# Nanobody substitutions against L-idonate 5-dehydrogenase

The target is L-idonate 5-dehydrogenase from Micrococcaceae.

Target sequence: MERRSLNRPVLEKYLREHALASQMCLRYLGAVCHQWRNTDLGPELAKMYEQVRDDHNDLRAIMGRLGFEEISGCRVRIGNKCLSDRFSTIKMGIPPTMAGTQMQLDAVCGLLSSKLAMWNTLLSLVTSEERLNPVELISLAERGQWQIDRVHSLSSQMRPEQFTYTRR

Starting nanobody and first reference, numbered sequentially like the target: QVQLQESGGGLVQAGGSLRLSCAASGRTSSLGLMAWFRQTPGKEREFVAAINLSDDSTLYADSVKGRLTISRGNAKNTVSLQMNVLKPDDTAVYYCAALELGFNSISVYWGQGTQVTVSS

Every structure and binding outcome described here is a computed prediction, not a measurement.

## CDR3 and CDR2 along the target's helices

Round 1. Does changing the nanobody's serine 54 to glutamine, glycine 102 to aspartate and asparagine 104 to leucine enhance predicted affinity?

Result: No, it is greatly diminished, and the reference stands. Position 54 has no stable target contact either way. Asp102 keeps glycine's backbone hydrogen bond to target Asn120, and Leu104, like asparagine, only grazes target Ser113, Leu116 and Gln145. These contacts do not explain the loss.

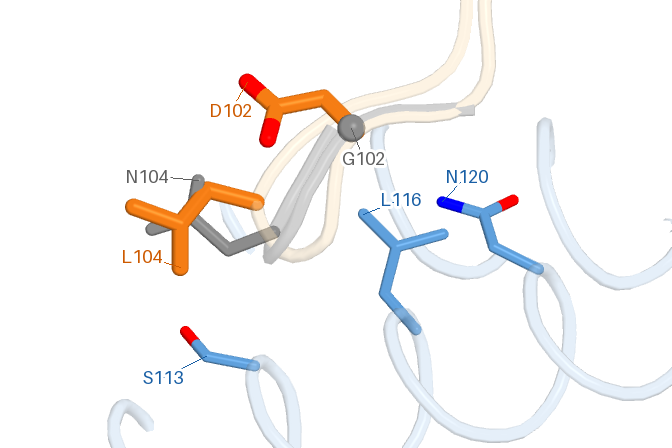
Asparagine 104 to leucine and glycine 102 to aspartate near target Ser113, Leu116 and Asn120, with old side chains gray, new ones orange and target residues blue. Dashes in these pictures mark polar contacts in a single prediction; some don't hold up in repeat predictions, and the text doesn't count them.

Round 2. Is predicted binding preserved, improved or reduced by changing leucine 99 to tyrosine in CDR3?

Result: Sharply reduced. Leu99 rests against the target's hydrophobic Leu123 and Ile138, whereas the variant cannot be placed reliably. Tyrosine may be too bulky or polar for this patch.

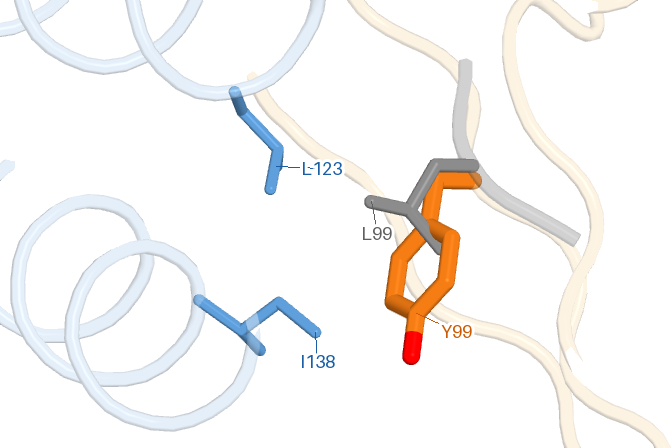
Leucine 99 to tyrosine, with target Leu123 and Ile138.

Round 3. Is the nanobody expected to keep, gain or lose binding with leucine 59 to glutamate in CDR2?

Result: It is likely to lose a great deal. Leu59 lies against target Val126, Thr127, Glu130 and Pro134; with glutamate, no dependable binding geometry emerges. A negative charge probably suits neither the nonpolar surface nor the nearby Glu130.

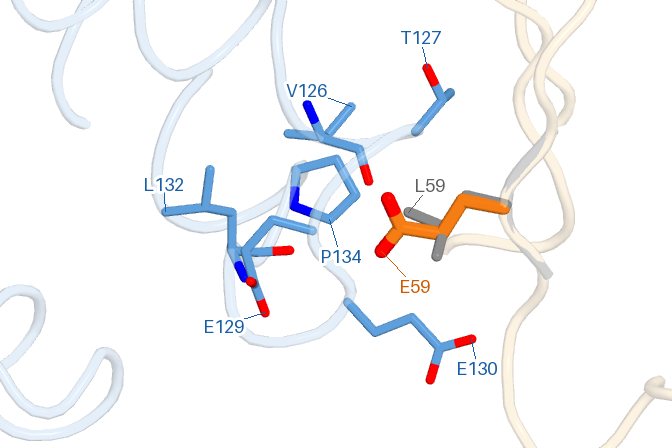
Leucine 59 to glutamate, overlaid on the reference pose, with target Val126, Thr127, Glu130 and Pro134.

Round 4. Is modelled binding lower or higher after leucine 101 to valine in CDR3?

Result: Much lower. Leu101 covers target Asn120, Leu123 and Ser124, while the variant's placement is uncertain. Valine is also hydrophobic, but may be too short to span this stretch of helix.

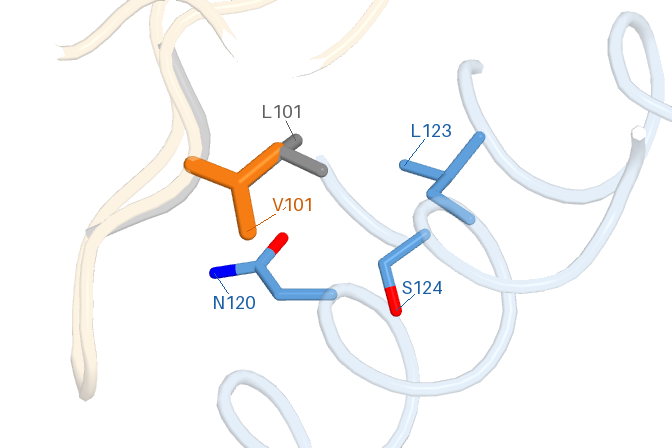
Leucine 101 to valine, with target Asn120, Leu123 and Ser124.

Round 5. Do serine 30 to glycine, serine 57 to glycine and phenylalanine 103 to alanine together enhance predicted affinity?

Result: Yes, and this variant becomes the reference. Position 30, in CDR1, has no lasting target contact before or after. Gly57 gives up serine's hydrogen bond to target Thr127 and merely brushes it, and position 103 still grazes target Ala117. That hydrogen bond appears dispensable, but the contacts do not explain the gain, and no single substitution can be credited.

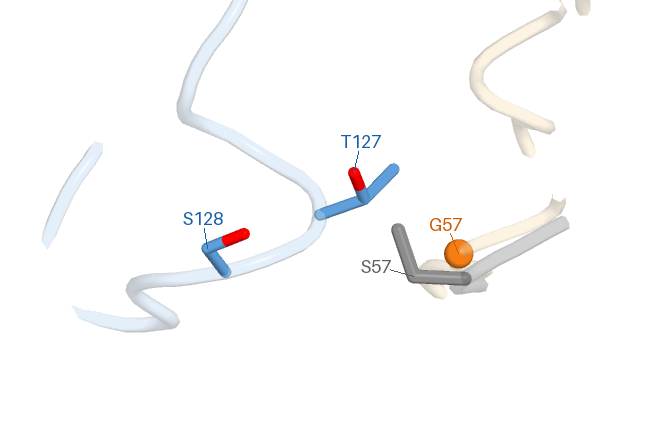
Serine 57 to glycine, with target Thr127 and Ser128.

Round 6. Does leucine 59 to phenylalanine preserve, improve or reduce computed binding?

Result: It reduces it heavily. In this reference, Leu59 meets target Val126, Thr127 and Pro134. The ring keeps Thr127 and Pro134 but trades Val126 for Glu130, while nanobody Asn104 settles against target Ser113. Leucine's branched shape may fit this surface better than a flat ring.

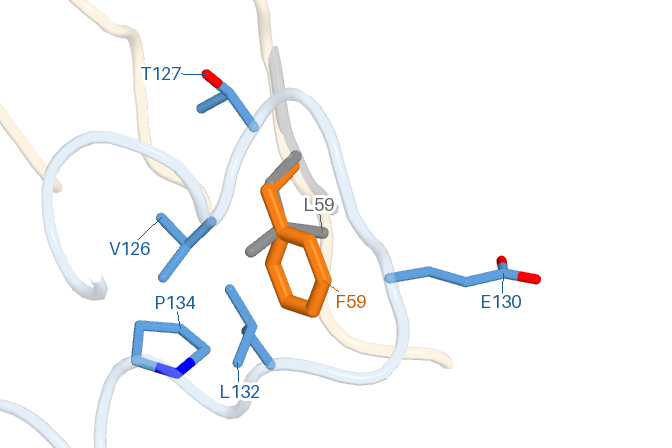
Leucine 59 to phenylalanine, with target Val126, Thr127, Glu130 and Pro134.

Round 7. Should we expect binding to be kept, gained or lost with leucine 99 to serine?

Result: A large loss is likely. Ser99 hydrogen-bonds to target Asn120 and retains Leu123, but lets go of Ile138. Nanobody Leu101 also loses its hold on the target, despite new contacts from nanobody Leu33, Phe37 and Ser105. Taken with tyrosine, this suggests that position 99 needs a medium-sized nonpolar side chain.

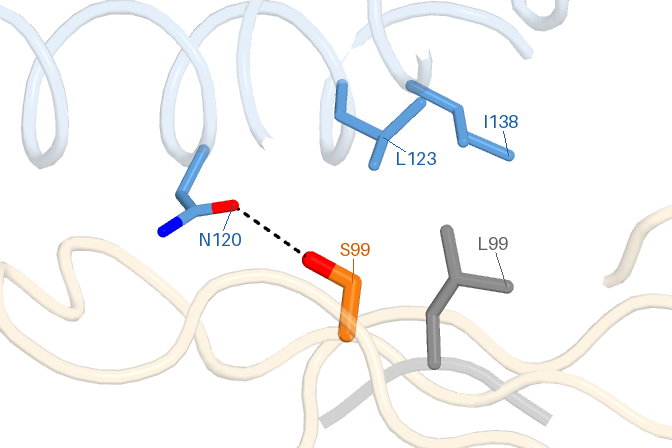
Leucine 99 to serine, with target Asn120, Leu123 and Ile138.

Round 8. Is predicted binding lower or higher with leucine 59 to phenylalanine, glycine 102 to proline and isoleucine 106 to leucine?

Result: Far lower, with no trustworthy arrangement of the complex. In the reference, Gly102 bonds through its backbone to target Asn120, and Ile106 contacts target Ala141 and Glu142. Proline could distort the loop, but Phe59 is already unfavorable alone, so the other substitutions cannot be judged.

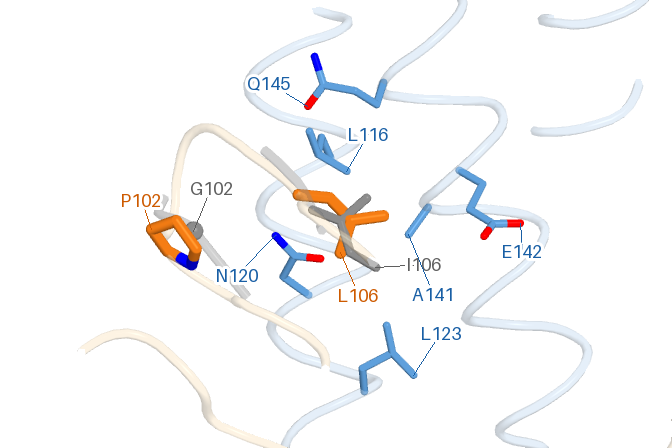
Isoleucine 106 to leucine and glycine 102 to proline, with target Leu116, Asn120, Ala141, Glu142 and Gln145.

## CDR3 between the helices

Round 9. Does isoleucine 106 to phenylalanine enhance modelled affinity over the reference?

Result: Yes, and it is carried into the new reference. Phe106 keeps isoleucine's contacts with target Ala141 and Glu142 and its backbone hydrogen bond to Gln145, while also reaching Leu116, Leu123 and Ile138. The larger ring probably fills a hydrophobic hollow between the helices.

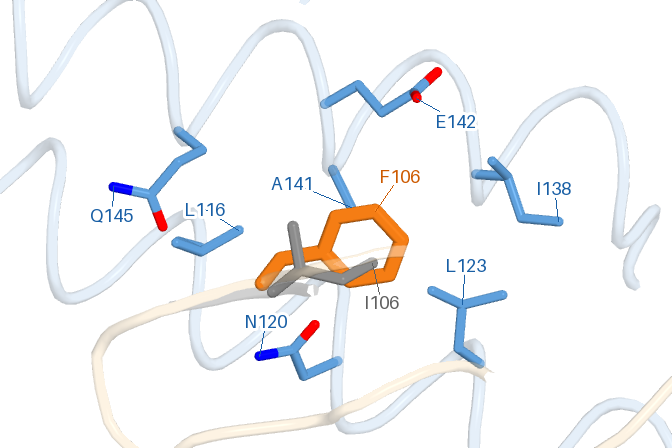
Isoleucine 106 to phenylalanine, with target Leu116, Leu123, Ile138, Ala141, Glu142 and Gln145.

## CDR2 near target Thr127

Round 10. Is predicted binding preserved, improved or reduced following alanine 50 to serine?

Result: Greatly reduced. Ala50 makes only glancing contact with target Thr127, yet the serine variant has no reliable placement. The added hydroxyl may disturb local packing, though so light a contact leaves the cause unclear.

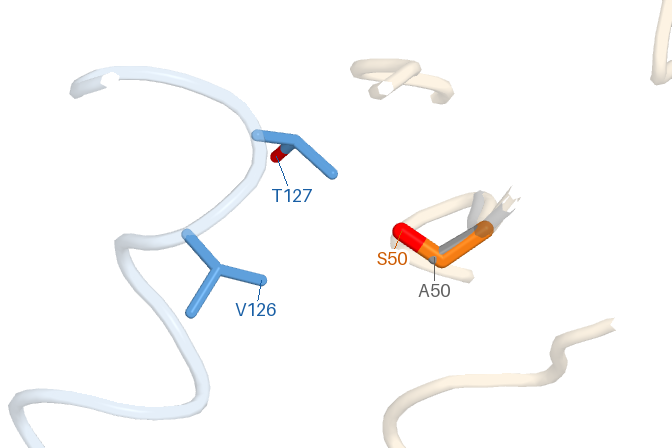
Alanine 50 to serine, overlaid on the reference pose, with target Val126 and Thr127.

Round 11. Is a variant with glycine 57 to serine, threonine 58 to leucine and leucine 59 to tryptophan expected to keep, gain or lose binding?

Result: It is likely to lose substantially. The nanobody docks differently: positions 57 and 58 no longer skim target Thr127, and Trp59 meets target Val135 instead of Val126, Thr127 and Pro134. Poor tolerance of rings at 59 would agree with round 6, though tryptophan is not tested alone.

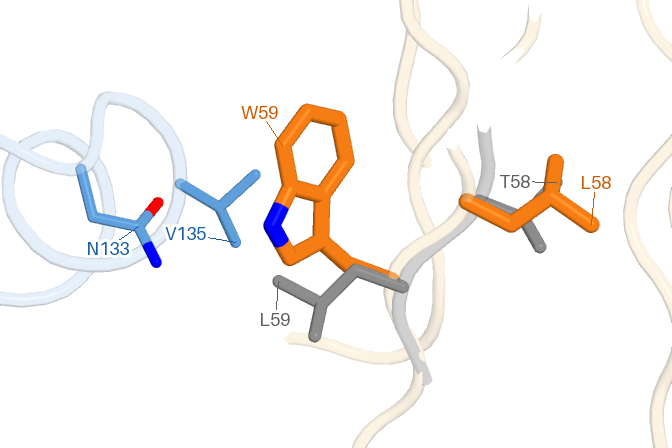
Leucine 59 to tryptophan and threonine 58 to leucine, with the reference nanobody overlaid on the new pose beside target Asn133 and Val135.

## CDR3 near target Ala141 and Gln145

Round 12. Is computed binding lower or higher after phenylalanine 106 to tryptophan?

Result: Much lower. Trp106 keeps most of phenylalanine's contacts but exchanges target Leu123 for the polar Asn120, and nanobody Val108 parts from target Glu142. The double ring may be too large to seat properly.

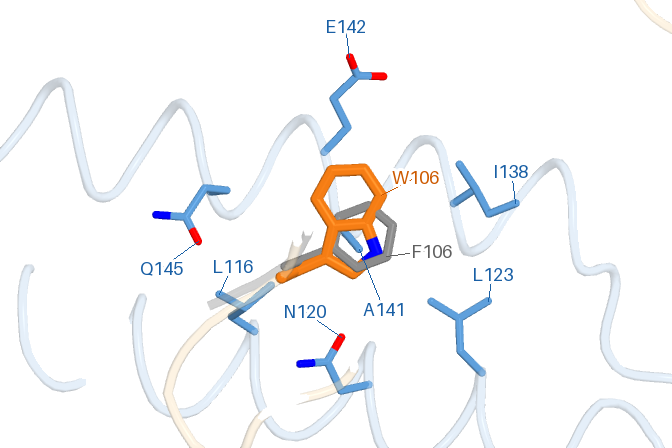
Phenylalanine 106 to tryptophan, with target Leu116, Asn120, Leu123, Ile138 and Glu142.

Round 13. Does phenylalanine 106 to valine enhance predicted affinity?

Result: No, it falls steeply. Val106 retains target Leu116, Ala141 and the backbone bond to Gln145, but misses Leu123, Ile138 and Glu142. It probably leaves the hollow underfilled.

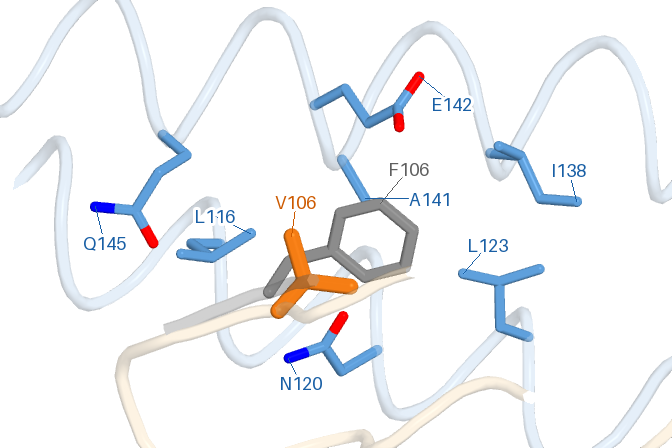
Phenylalanine 106 to valine, with target Leu116, Leu123, Ile138, Ala141 and Glu142.

Round 14. Is modelled binding preserved, improved or reduced by phenylalanine 106 to tyrosine?

Result: Strongly reduced. Tyr106 loses target Ile138 while keeping its other contacts, and nanobody Val108 loses target Glu142. The hydroxyl may be hard to accommodate among nonpolar side chains.

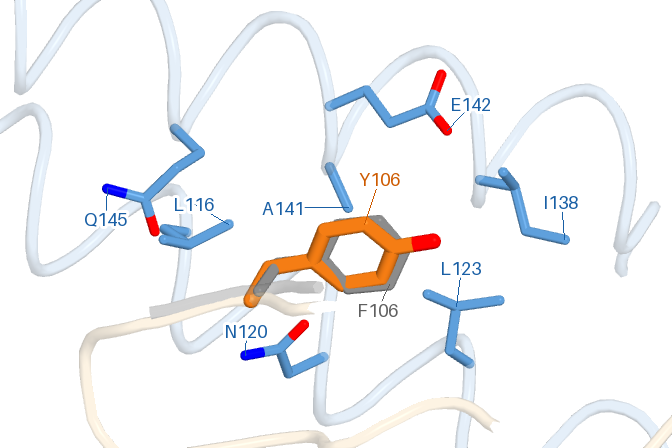
Phenylalanine 106 to tyrosine, with target Leu116, Leu123, Ile138 and Glu142.

Round 15. With threonine 58 to aspartate, serine 105 to proline and phenylalanine 106 to histidine, is binding expected to be kept, gained or lost?

Result: Much is likely to be lost. The nanobody shifts, and His106 only grazes target Gln145. Position 105's backbone bond moves from target Asn120 to Gln145, while position 58 still brushes target Thr127. Nanobody Arg45 gains a salt bridge and Trp110 a hydrogen bond with target Glu142, but nanobody Leu99 and Leu101 shed contacts. The polar gains apparently cannot replace hydrophobic packing, though no substitution is isolated.

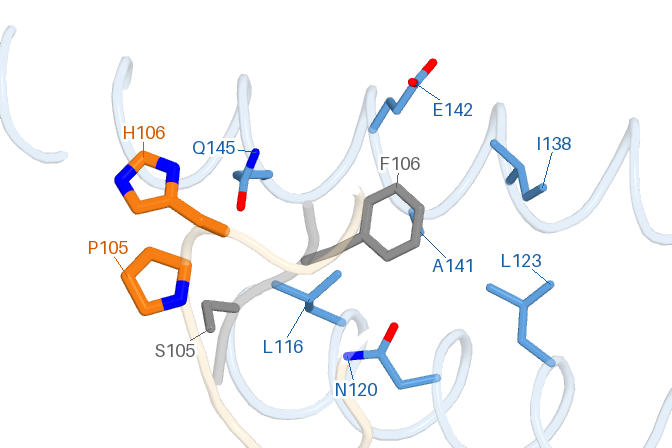
Phenylalanine 106 to histidine and serine 105 to proline, with target Asn120, Leu123, Ile138, Glu142 and Gln145.

## What the target asks of a binder

The best design is the round 9 reference, carrying Gly30, Gly57, Ala103 and Phe106. Its interface is modelled with confidence, and it is predicted to bind better than the start.

Final sequence: QVQLQESGGGLVQAGGSLRLSCAASGRTSGLGLMAWFRQTPGKEREFVAAINLSDDGTLYADSVKGRLTISRGNAKNTVSLQMNVLKPDDTAVYYCAALELGANSFSVYWGQGTQVTVSS

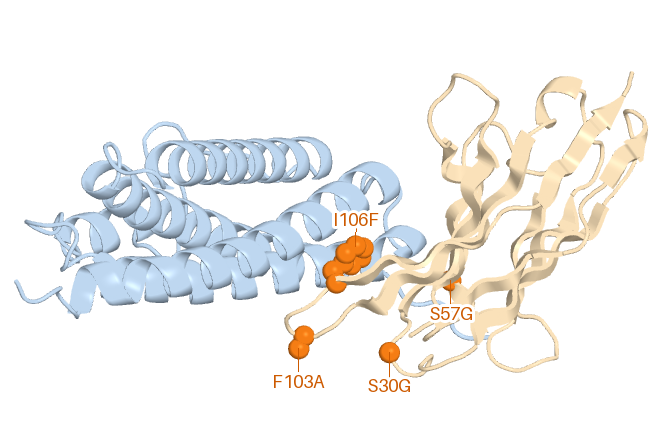
The final complex, with the target pale blue, the nanobody pale orange and side chains that differ from the start as orange spheres.

The predictions favor closely fitted hydrophobic side chains. At nanobody position 106 they favor phenylalanine, the only residue tried there that engages both target Leu123 and Ile138. They favor leucine at 99 against that same pair, at 101 across target Asn120, Leu123 and Ser124, and at 59 over target Val126, Thr127 and Pro134, with alanine kept at 50.

The favored design also retains backbone hydrogen bonds from nanobody Gly102 and Ser105 to target Asn120, and from Phe106 to target Gln145. Nanobody Leu33, Phe47, Asn52 and Val108 add contacts but are never varied.

The predictions disfavor charge or rings at 59, tyrosine or serine at 99, shortening at 101, and smaller, larger or more polar replacements for Phe106. New polar bonds appear to be a poor trade when they come at the cost of nonpolar packing.